# Mutating a minibinder against a DUF551 protein

The target is a DUF551 domain-containing protein from Morganellaceae, and the binder is a three-helix minibinder of 69 residues. Every structure and binding effect described here is predicted by computation, not measured.

Target sequence: MKGLNFKNQTDRGEHLMQGTNWVKCSDQYPDNCEFILFCAGGKTRAGWMLTLGGEFYDIKSGKWFDETEVSHWCDLPLPPMPEGE

Starting design: SREFVERFNRRFPVRELLIIRRRSRRFIRRIEAQVAAASGGERRFFREVLDLLREFRRVLIEYLDRVLN

Predicted structure:
């Protein structure tokens, strides 16, 4: 399957979060109100998913993406220093 | 913008806004770590997200303080 072939790039073609295990939305959706990265419209975006709207919100563009427009998502990794644990 | 965040606040139940307030703090910490570790376009992407999320959260906190007082 093509989990690593999806578009996880910036507008300038820079790969975001290489080496991270992206989750297919067909396998699992994020929890409601969970902050995530997600792939939609050929770009990696940051925001959250809201079950009440059935949509993913991209904080940079201010756009909402429905479930069919989002292929993958992931959590951000924990910080390297565990001082906040 | 502030007006967008205020419209968002009015549409969703306070219970969900409280979850968003809590989880946005954690996400901000994670974005800060990415800004510190990344370079080039990746750093720029996360910096832009960080600035917007901080402003969103500030307006959200003000709204919740007013509604829950």

The binder's first helix rests against target Trp48, Leu50 and Tyr57. Helix 2 runs along two target loops, Asn32 to Phe35 and Leu76 to Pro79. Helix 3 stretches from target Leu16 and Met17 across the strands to Ile59 and Lys60. This design is the first lead.

## 1. F4I and F46G

Binder Phe4, in helix 1, touches target Tyr57, while Phe46, in helix 3, sits against target Met17, Leu37 and Leu76. After both mutations, the predicted interface is far less stable.

No reliable pose emerges. Glycine removes a hydrophobic side chain and may weaken the helix, but its effect cannot be separated from that of F4I.

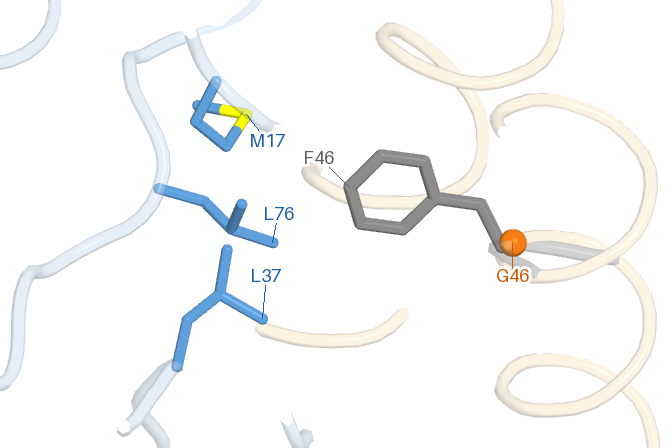
F46G laid onto the earlier pose, with the old side chain gray, the new residue orange and target Met17, Leu37 and Leu76 blue. Throughout, dashed lines are the polar contacts of just the one model drawn; only those that persist from model to model count as bonds in the text.

## 2. E42L

Binder Glu42, in helix 3, touches target Leu16 and hydrogen-bonds to the Met17 backbone. Were the binder to take on E42L, the expected result would be improved binding. This candidate becomes the current lead.

Leu42 makes no lasting target contact. Elsewhere, binder Phe8 gains target Tyr57 and binder Ile20 trades target Phe35 for Trp48, so the benefit may be indirect.

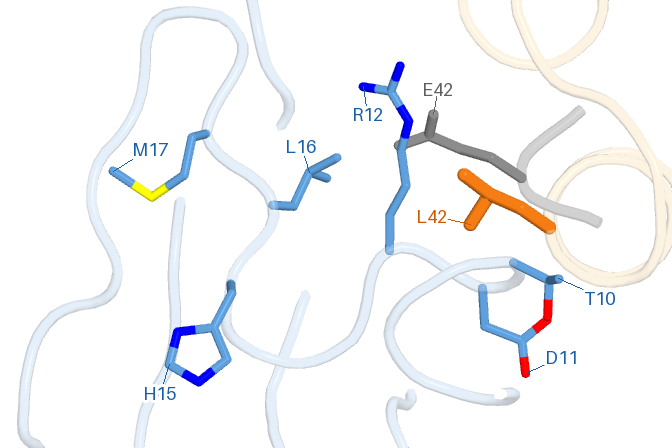
E42L near target His15, Leu16 and Met17.

## 3. F4A, R22E and F45L

In the current lead, Phe4 touches target Ser61 and Gly62, Arg22 has no steady partner, and Phe45 meets target Leu37, Thr44, Arg45 and Lys60. With these mutations, predicted binding moves downward.

The pose shifts, Ala4 keeps only target Gly62, and Leu45 disengages. Lost aromatic packing is a plausible cause, though no mutation is isolated.

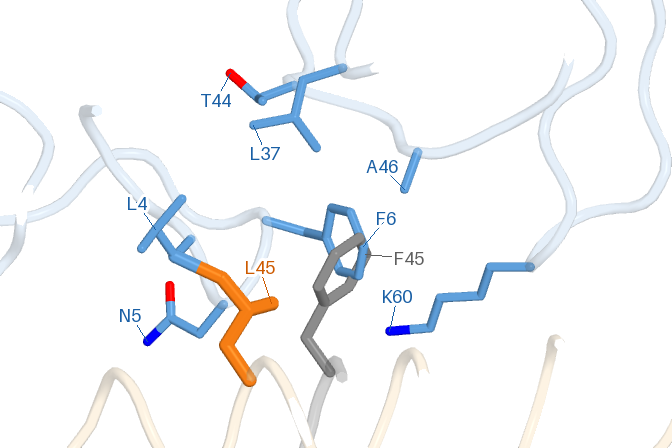
F45L near target Leu37, Thr44, Ala46 and Lys60.

## 4. R30M, F46M and F56K

Binder Arg30 lies against target Leu76 and Leu78, hydrogen-bonding to the former's backbone. In helix 3, Phe46 touches target Leu37, and Phe56 covers target Trp48 and Ile59. The mutations leave the modelled hold far looser than the current lead's.

Met30 adds target Pro79 but loses the hydrogen bond, Met46 moves to target Met17, and Lys56 keeps the same neighbours. The missing bond or either missing ring could matter.

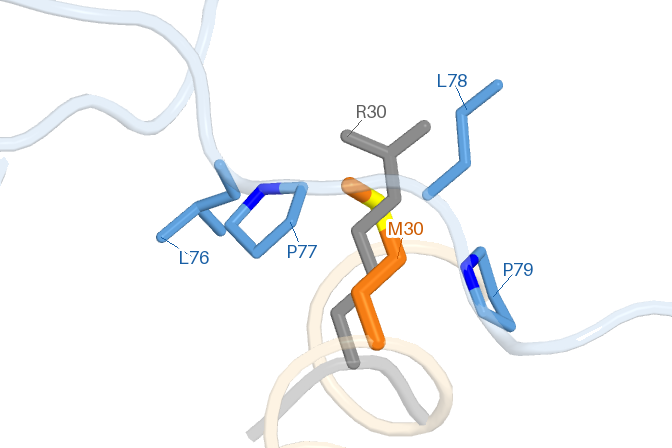
R30M beside target Leu76 to Pro79.

## 5. R11I, I20F and G41N

Binder Arg11 forms a salt bridge with target Glu55 and touches Trp64. Binder Ile20 meets target Cys33 and Trp48, while Gly41 has no steady contact. The computed interface after these mutations is much less stable.

Ile11 loses the bridge, Phe20 keeps the same partners, and Asn41 stays unengaged. Lost charge pairing or crowding by the new ring may be responsible.

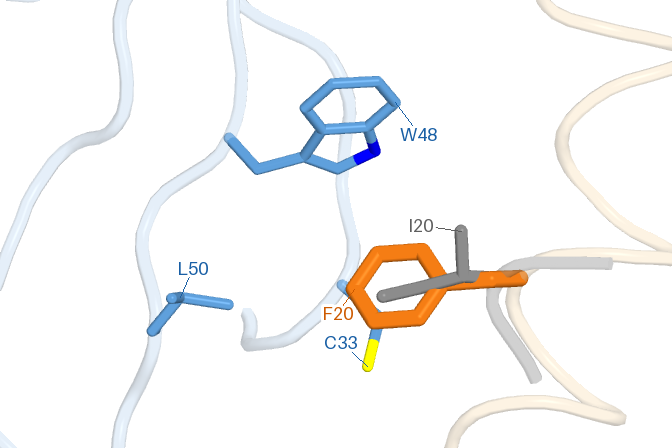
I20F beside target Cys33, Trp48 and Leu50.

## 6. I31Y and Q34D

In helix 2, Ile31 touches target Phe35 and Leu76, and Gln34 touches target Pro77. Adopting both mutations would bring a large predicted loss of binding.

In a shifted pose, Tyr31 hydrogen-bonds to the target's Pro77 backbone and meets Leu78 and Pro79, while Asp34 also reaches target Pro79. Tyrosine may be too bulky for the original site, and aspartate may suit this nonpolar loop poorly.

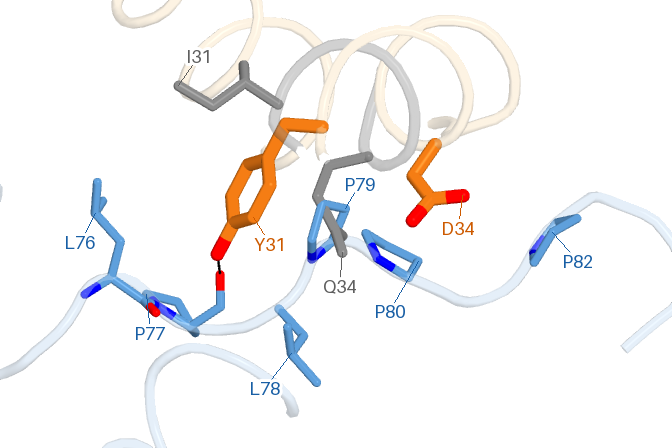
I31Y and Q34D near target Leu76 to Pro80, with the old binder laid onto the new pose.

## 7. Q34Y and R43A

Binder Gln34 rests on target Pro77, and binder Arg43 has no regular partner. The predicted direction of binding with this pair is downward.

Tyr34 moves to target Pro79 and Pro80, Ala43 stays unengaged, and binder Phe45 loses target Thr44. These contacts do not clearly explain the decline.

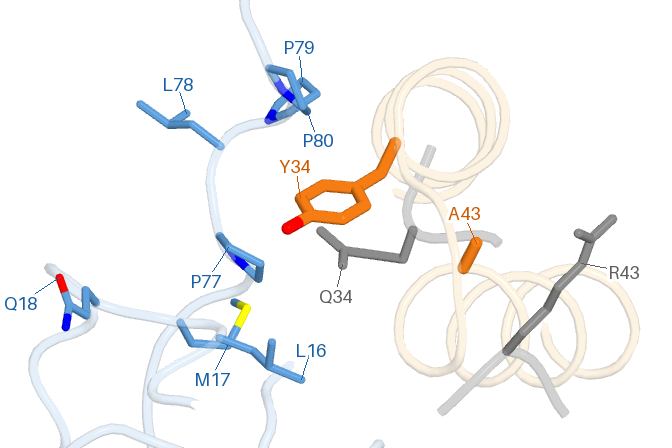
Q34Y and R43A with target Leu16 to Gln18 and Pro77 to Pro80.

## 8. F8G and F27M

Binder Phe8 sits among target Trp48, Leu50, Tyr57 and Trp64, and binder Phe27 meets target Glu34, Phe35 and Leu76. The mutations leave the predicted hold about as it was, and the current lead stays.

Gly8 disengages, and Met27 touches target Phe35 and Leu78. The pose shifts, bringing binder Glu16 to target Leu50 and the Thr51 backbone, which may offset the lost packing.

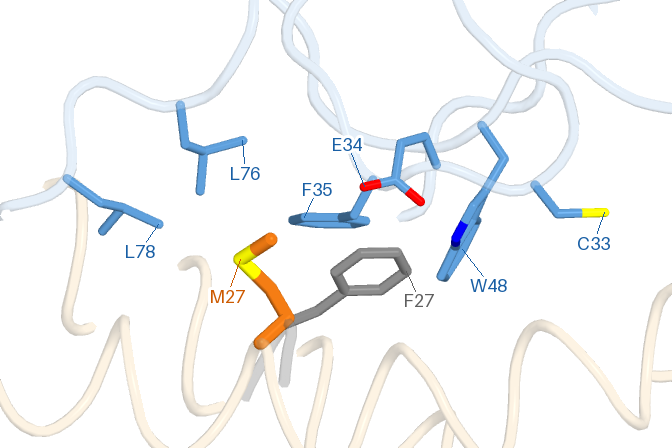
F27M near target Glu34, Phe35, Leu76 and Leu78.

## 9. R23Y and I31K

Binder Arg23 forms a salt bridge with target Glu34 and hydrogen-bonds to the Asn32 backbone. Binder Ile31 lies on target Phe35 and Leu76. After both mutations, the modelled interface is far less stable.

The binder cannot be placed with confidence. Tyrosine cannot supply the salt bridge, and lysine brings charge to a hydrophobic site, so either could contribute.

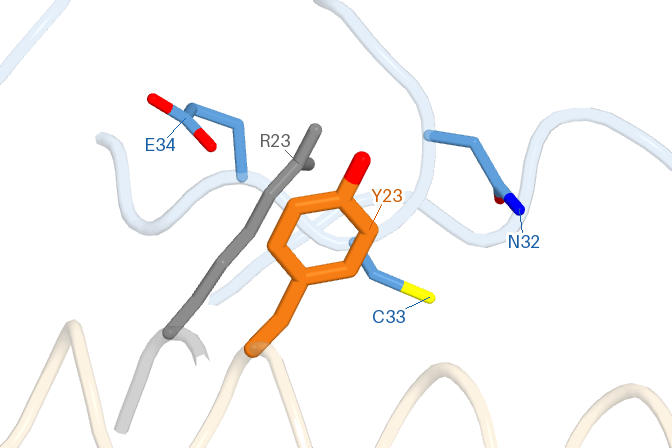
R23Y near target Asn32, Cys33 and Glu34.

## 10. E16D and F27R

Binder Glu16 hydrogen-bonds to target Asn32 and touches Cys33, while binder Phe27 contacts target Glu34, Phe35 and Leu76. Were both to change, the expected result would be a large loss of binding.

Asp16 keeps its partners and adds target Leu50. Arg27 forms a salt bridge with target Glu34 but leaves Leu76. The pose shifts and binder Phe8 loses target Trp48 and Leu50, which may outweigh the new bridge.

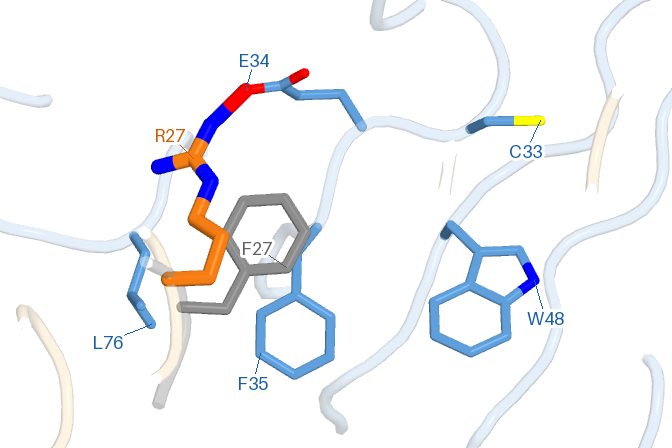
F27R near target Glu34, Phe35 and Leu76.

## 11. E16D and F56K

Binder Glu16 engages target Asn32 and Cys33, and binder Phe56 covers target Trp48 and Ile59. Predicted binding moves in neither direction, so the current lead stays.

Both new residues keep those partners, lysine presumably through its hydrocarbon stem. This tolerance points toward F27R as the problem in candidate 10, and R30M or F46M in candidate 4.

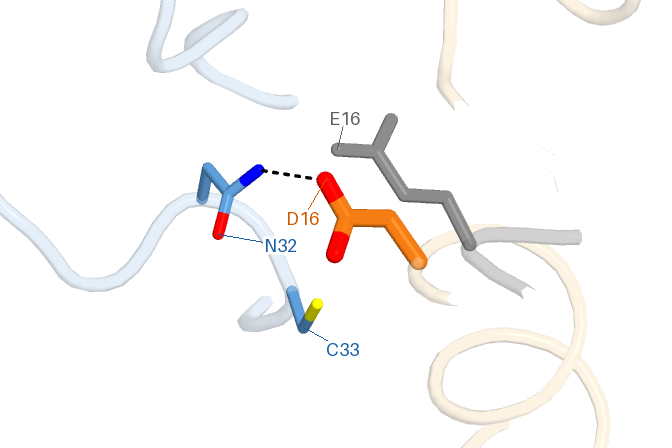
E16D beside target Asn32 and Cys33.

## 12. F12V and L42E

Binder Phe12, in the loop after helix 1, touches target Leu50 and Trp64, while Leu42 has no steady contact. The mutations leave the computed hold tighter, and this candidate becomes the current lead.

Val12 keeps both partners, Glu42 regains target Leu16 and Met17, and binder Phe4 gains a backbone hydrogen bond to target Tyr57. Only F12V now differs from the start, so valine appears to drive the gain, perhaps by fitting more compactly.

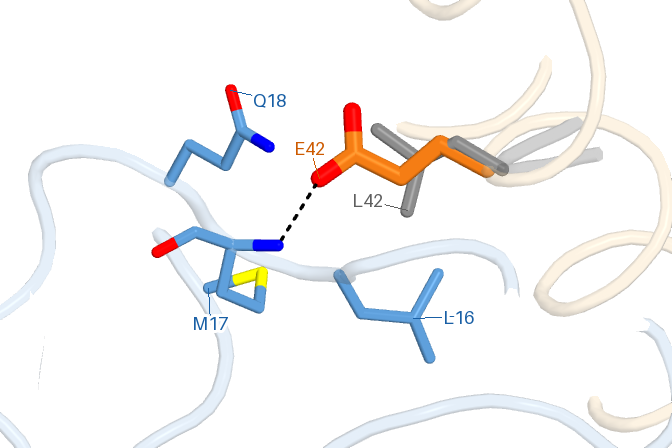
L42E near target Leu16, Met17 and Gln18, with the old binder laid onto the new pose.

## 13. E16V and F46L

Binder Glu16 engages target Asn32 and Cys33, and binder Phe46 touches target Met17 and Leu37. The predicted interface after these mutations is about as stable as before, and neither is kept.

Val16 only grazes target Cys33 and Leu50, and Leu46 has no lasting contact. Neither the hydrogen bond nor the ring seems essential here.

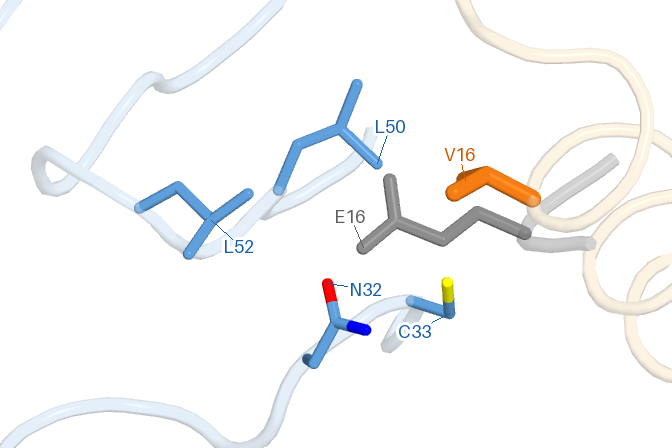
E16V near target Asn32, Cys33 and Leu50.

## 14. R11H and A33M

Binder Arg11 pairs with target Glu55 and touches Trp64, while binder Ala33 meets target Pro79. Taking on both mutations would bring little change in modelled binding, so the current lead stays.

His11 keeps target Trp64 without the salt bridge, and Met33 remains on target Pro79. The bridge looks dispensable, making its loss a weaker explanation for candidate 5.

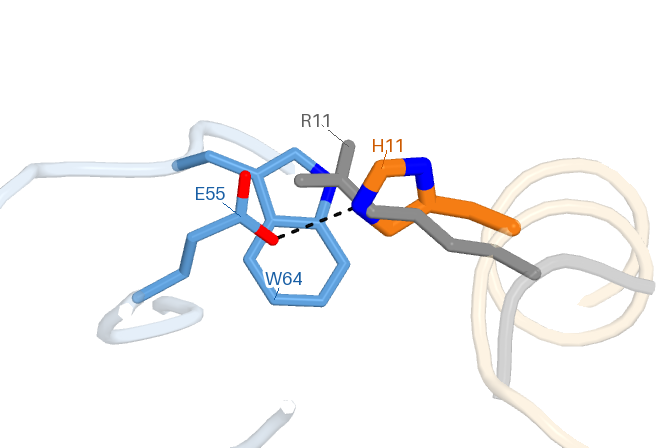
R11H beside target Glu55 and Trp64.

## 15. V12L

Binder Val12 rests against target Leu50 and Trp64. With V12L, computed binding moves downward.

Leu12 keeps only target Leu50, and binder Phe4 loses its backbone hydrogen bond to target Tyr57. Since valine also outperforms phenylalanine, the site seems to favor a short, branched side chain.

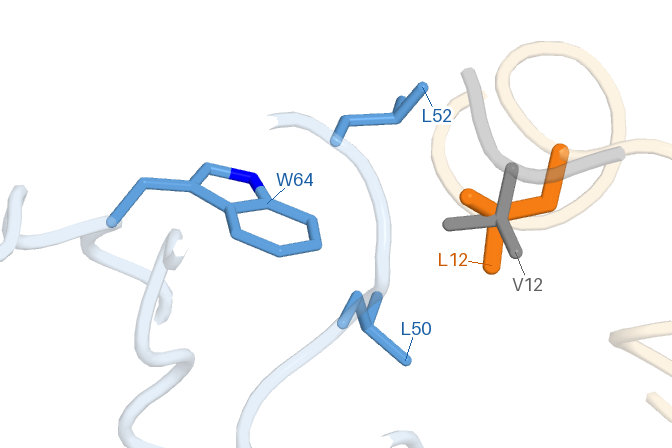
V12L near target Leu50, Leu52 and Trp64.

## 16. Q34L

Binder Gln34 touches target Pro77. Q34L leaves the predicted hold about as it was, and the current lead stays.

Leu34 reaches target Pro77 and Pro79. A nonpolar side chain suits proline rings, but the added contact brings no clear gain.

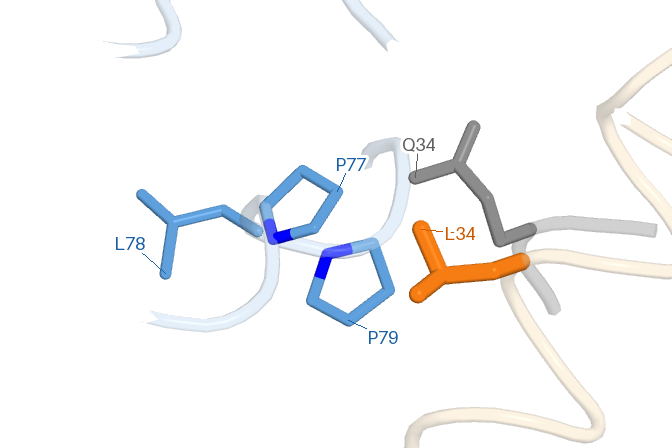
Q34L beside target Pro77, Leu78 and Pro79.

## 17. F46V and F56D

Binder Phe46 meets target Met17 and Leu37, and binder Phe56 covers target Trp48 and Ile59. The interface after these mutations is predicted to be far less stable.

There is no trustworthy pose. Aspartate lacks the nonpolar reach of phenylalanine or lysine, and valine favors helices less than leucine does, so either mutation could contribute.

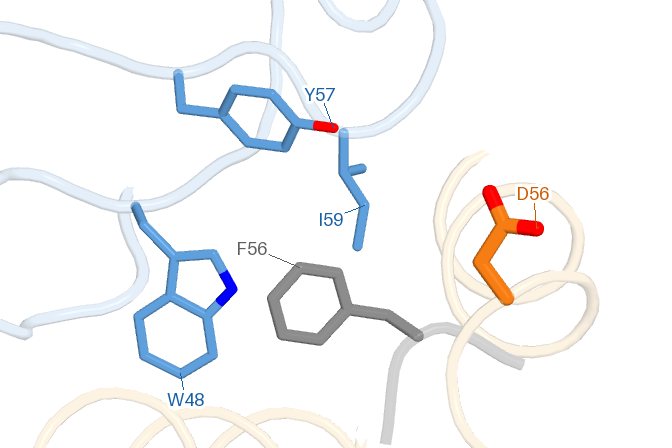
F56D laid onto the earlier pose, near target Trp48, Tyr57 and Ile59.

## 18. F27S, I31L and Q34L

Along helix 2, Phe27 touches target Glu34, Phe35, Trp48 and Leu76, Ile31 meets target Phe35 and Leu76, and Gln34 meets target Pro77. Were the binder to take on all three mutations, predicted binding would improve. This candidate becomes the current lead.

Ser27 keeps target Phe35, Leu31 keeps target Leu76, and Leu34 spans target Pro77 and Pro79. Binder Glu16 gains a hydrogen bond to the target's Thr51 backbone, and binder Ala37 reaches target Pro80. The helix may settle better along the loops. Q34L alone is neutral, so the gain probably needs at least one of the other mutations.

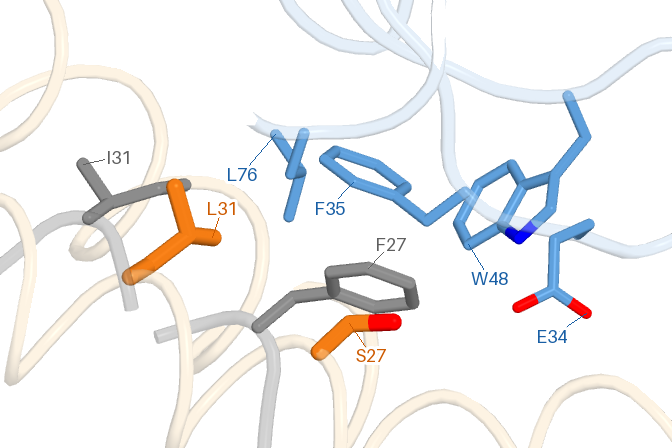
F27S and I31L near target Glu34, Phe35, Trp48 and Leu76.

## 19. A36G

Binder Ala36, in helix 2, has no steady target contact. Predicted binding with A36G moves neither up nor down, and the mutation is not kept.

Gly36 is also unengaged, consistent with a position outside the interface, although binder Phe45 gains target Met17.

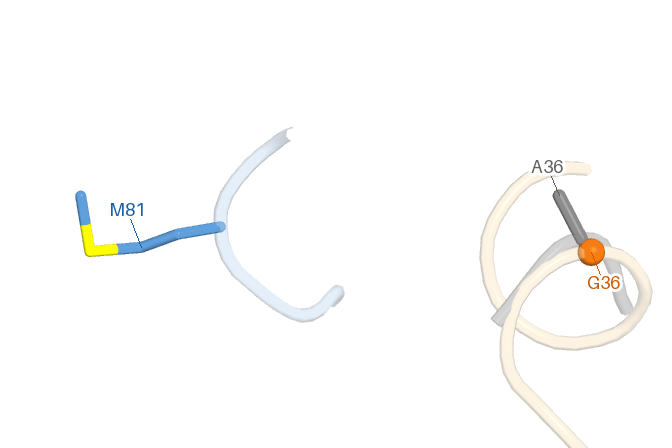
A36G with target Met81.

## The best design and what the target wants

Candidate 18 is the best overall. It carries F12V, F27S, I31L and Q34L, has a confidently modelled interface, and is predicted to bind far better than the start.

Final design: SREFVERFNRRVPVRELLIIRRRSRRSIRRLEALVAAASGGERRFFREVLDLLREFRRVLIEYLDRVLN

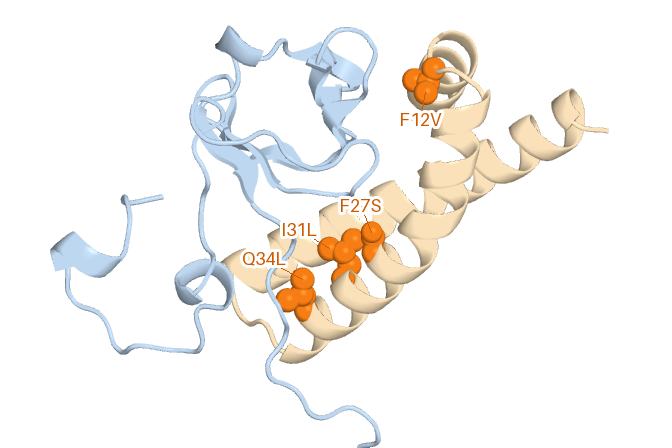
The final complex, with the target pale blue, the binder pale orange and side chains that differ from the start as orange spheres.

The predictions favor a broad hydrophobic face with modestly sized side chains at key points. The clearest preference is valine over leucine or phenylalanine at binder position 12, against target Leu50 and Trp64. On helix 2, Ser27, Leu31 and Leu34 are favored as a set, facing target Phe35 and the proline-rich loop. On helix 3, Phe45, Phe46, Val49, Leu52, Leu53 and Phe56 supply the nonpolar surface.

Polar contacts border this face. Binder Arg23 and Arg26 pair with target Glu34, binder Glu48 pairs with target Lys60, and binder Arg30 hydrogen-bonds to the target's Leu76 backbone. Binder positions 8, 11 and 16 tolerate some change despite their contacts.

The predictions argue against arginine at binder position 27, tyrosine or lysine at 31, aspartate or tyrosine at 34, glycine, valine or methionine at 46, and aspartate at 56. They also favor keeping binder Ile20, Arg23, Arg30 and Phe45. These cautions come from combined mutations, so each is less certain than the preference for valine at position 12.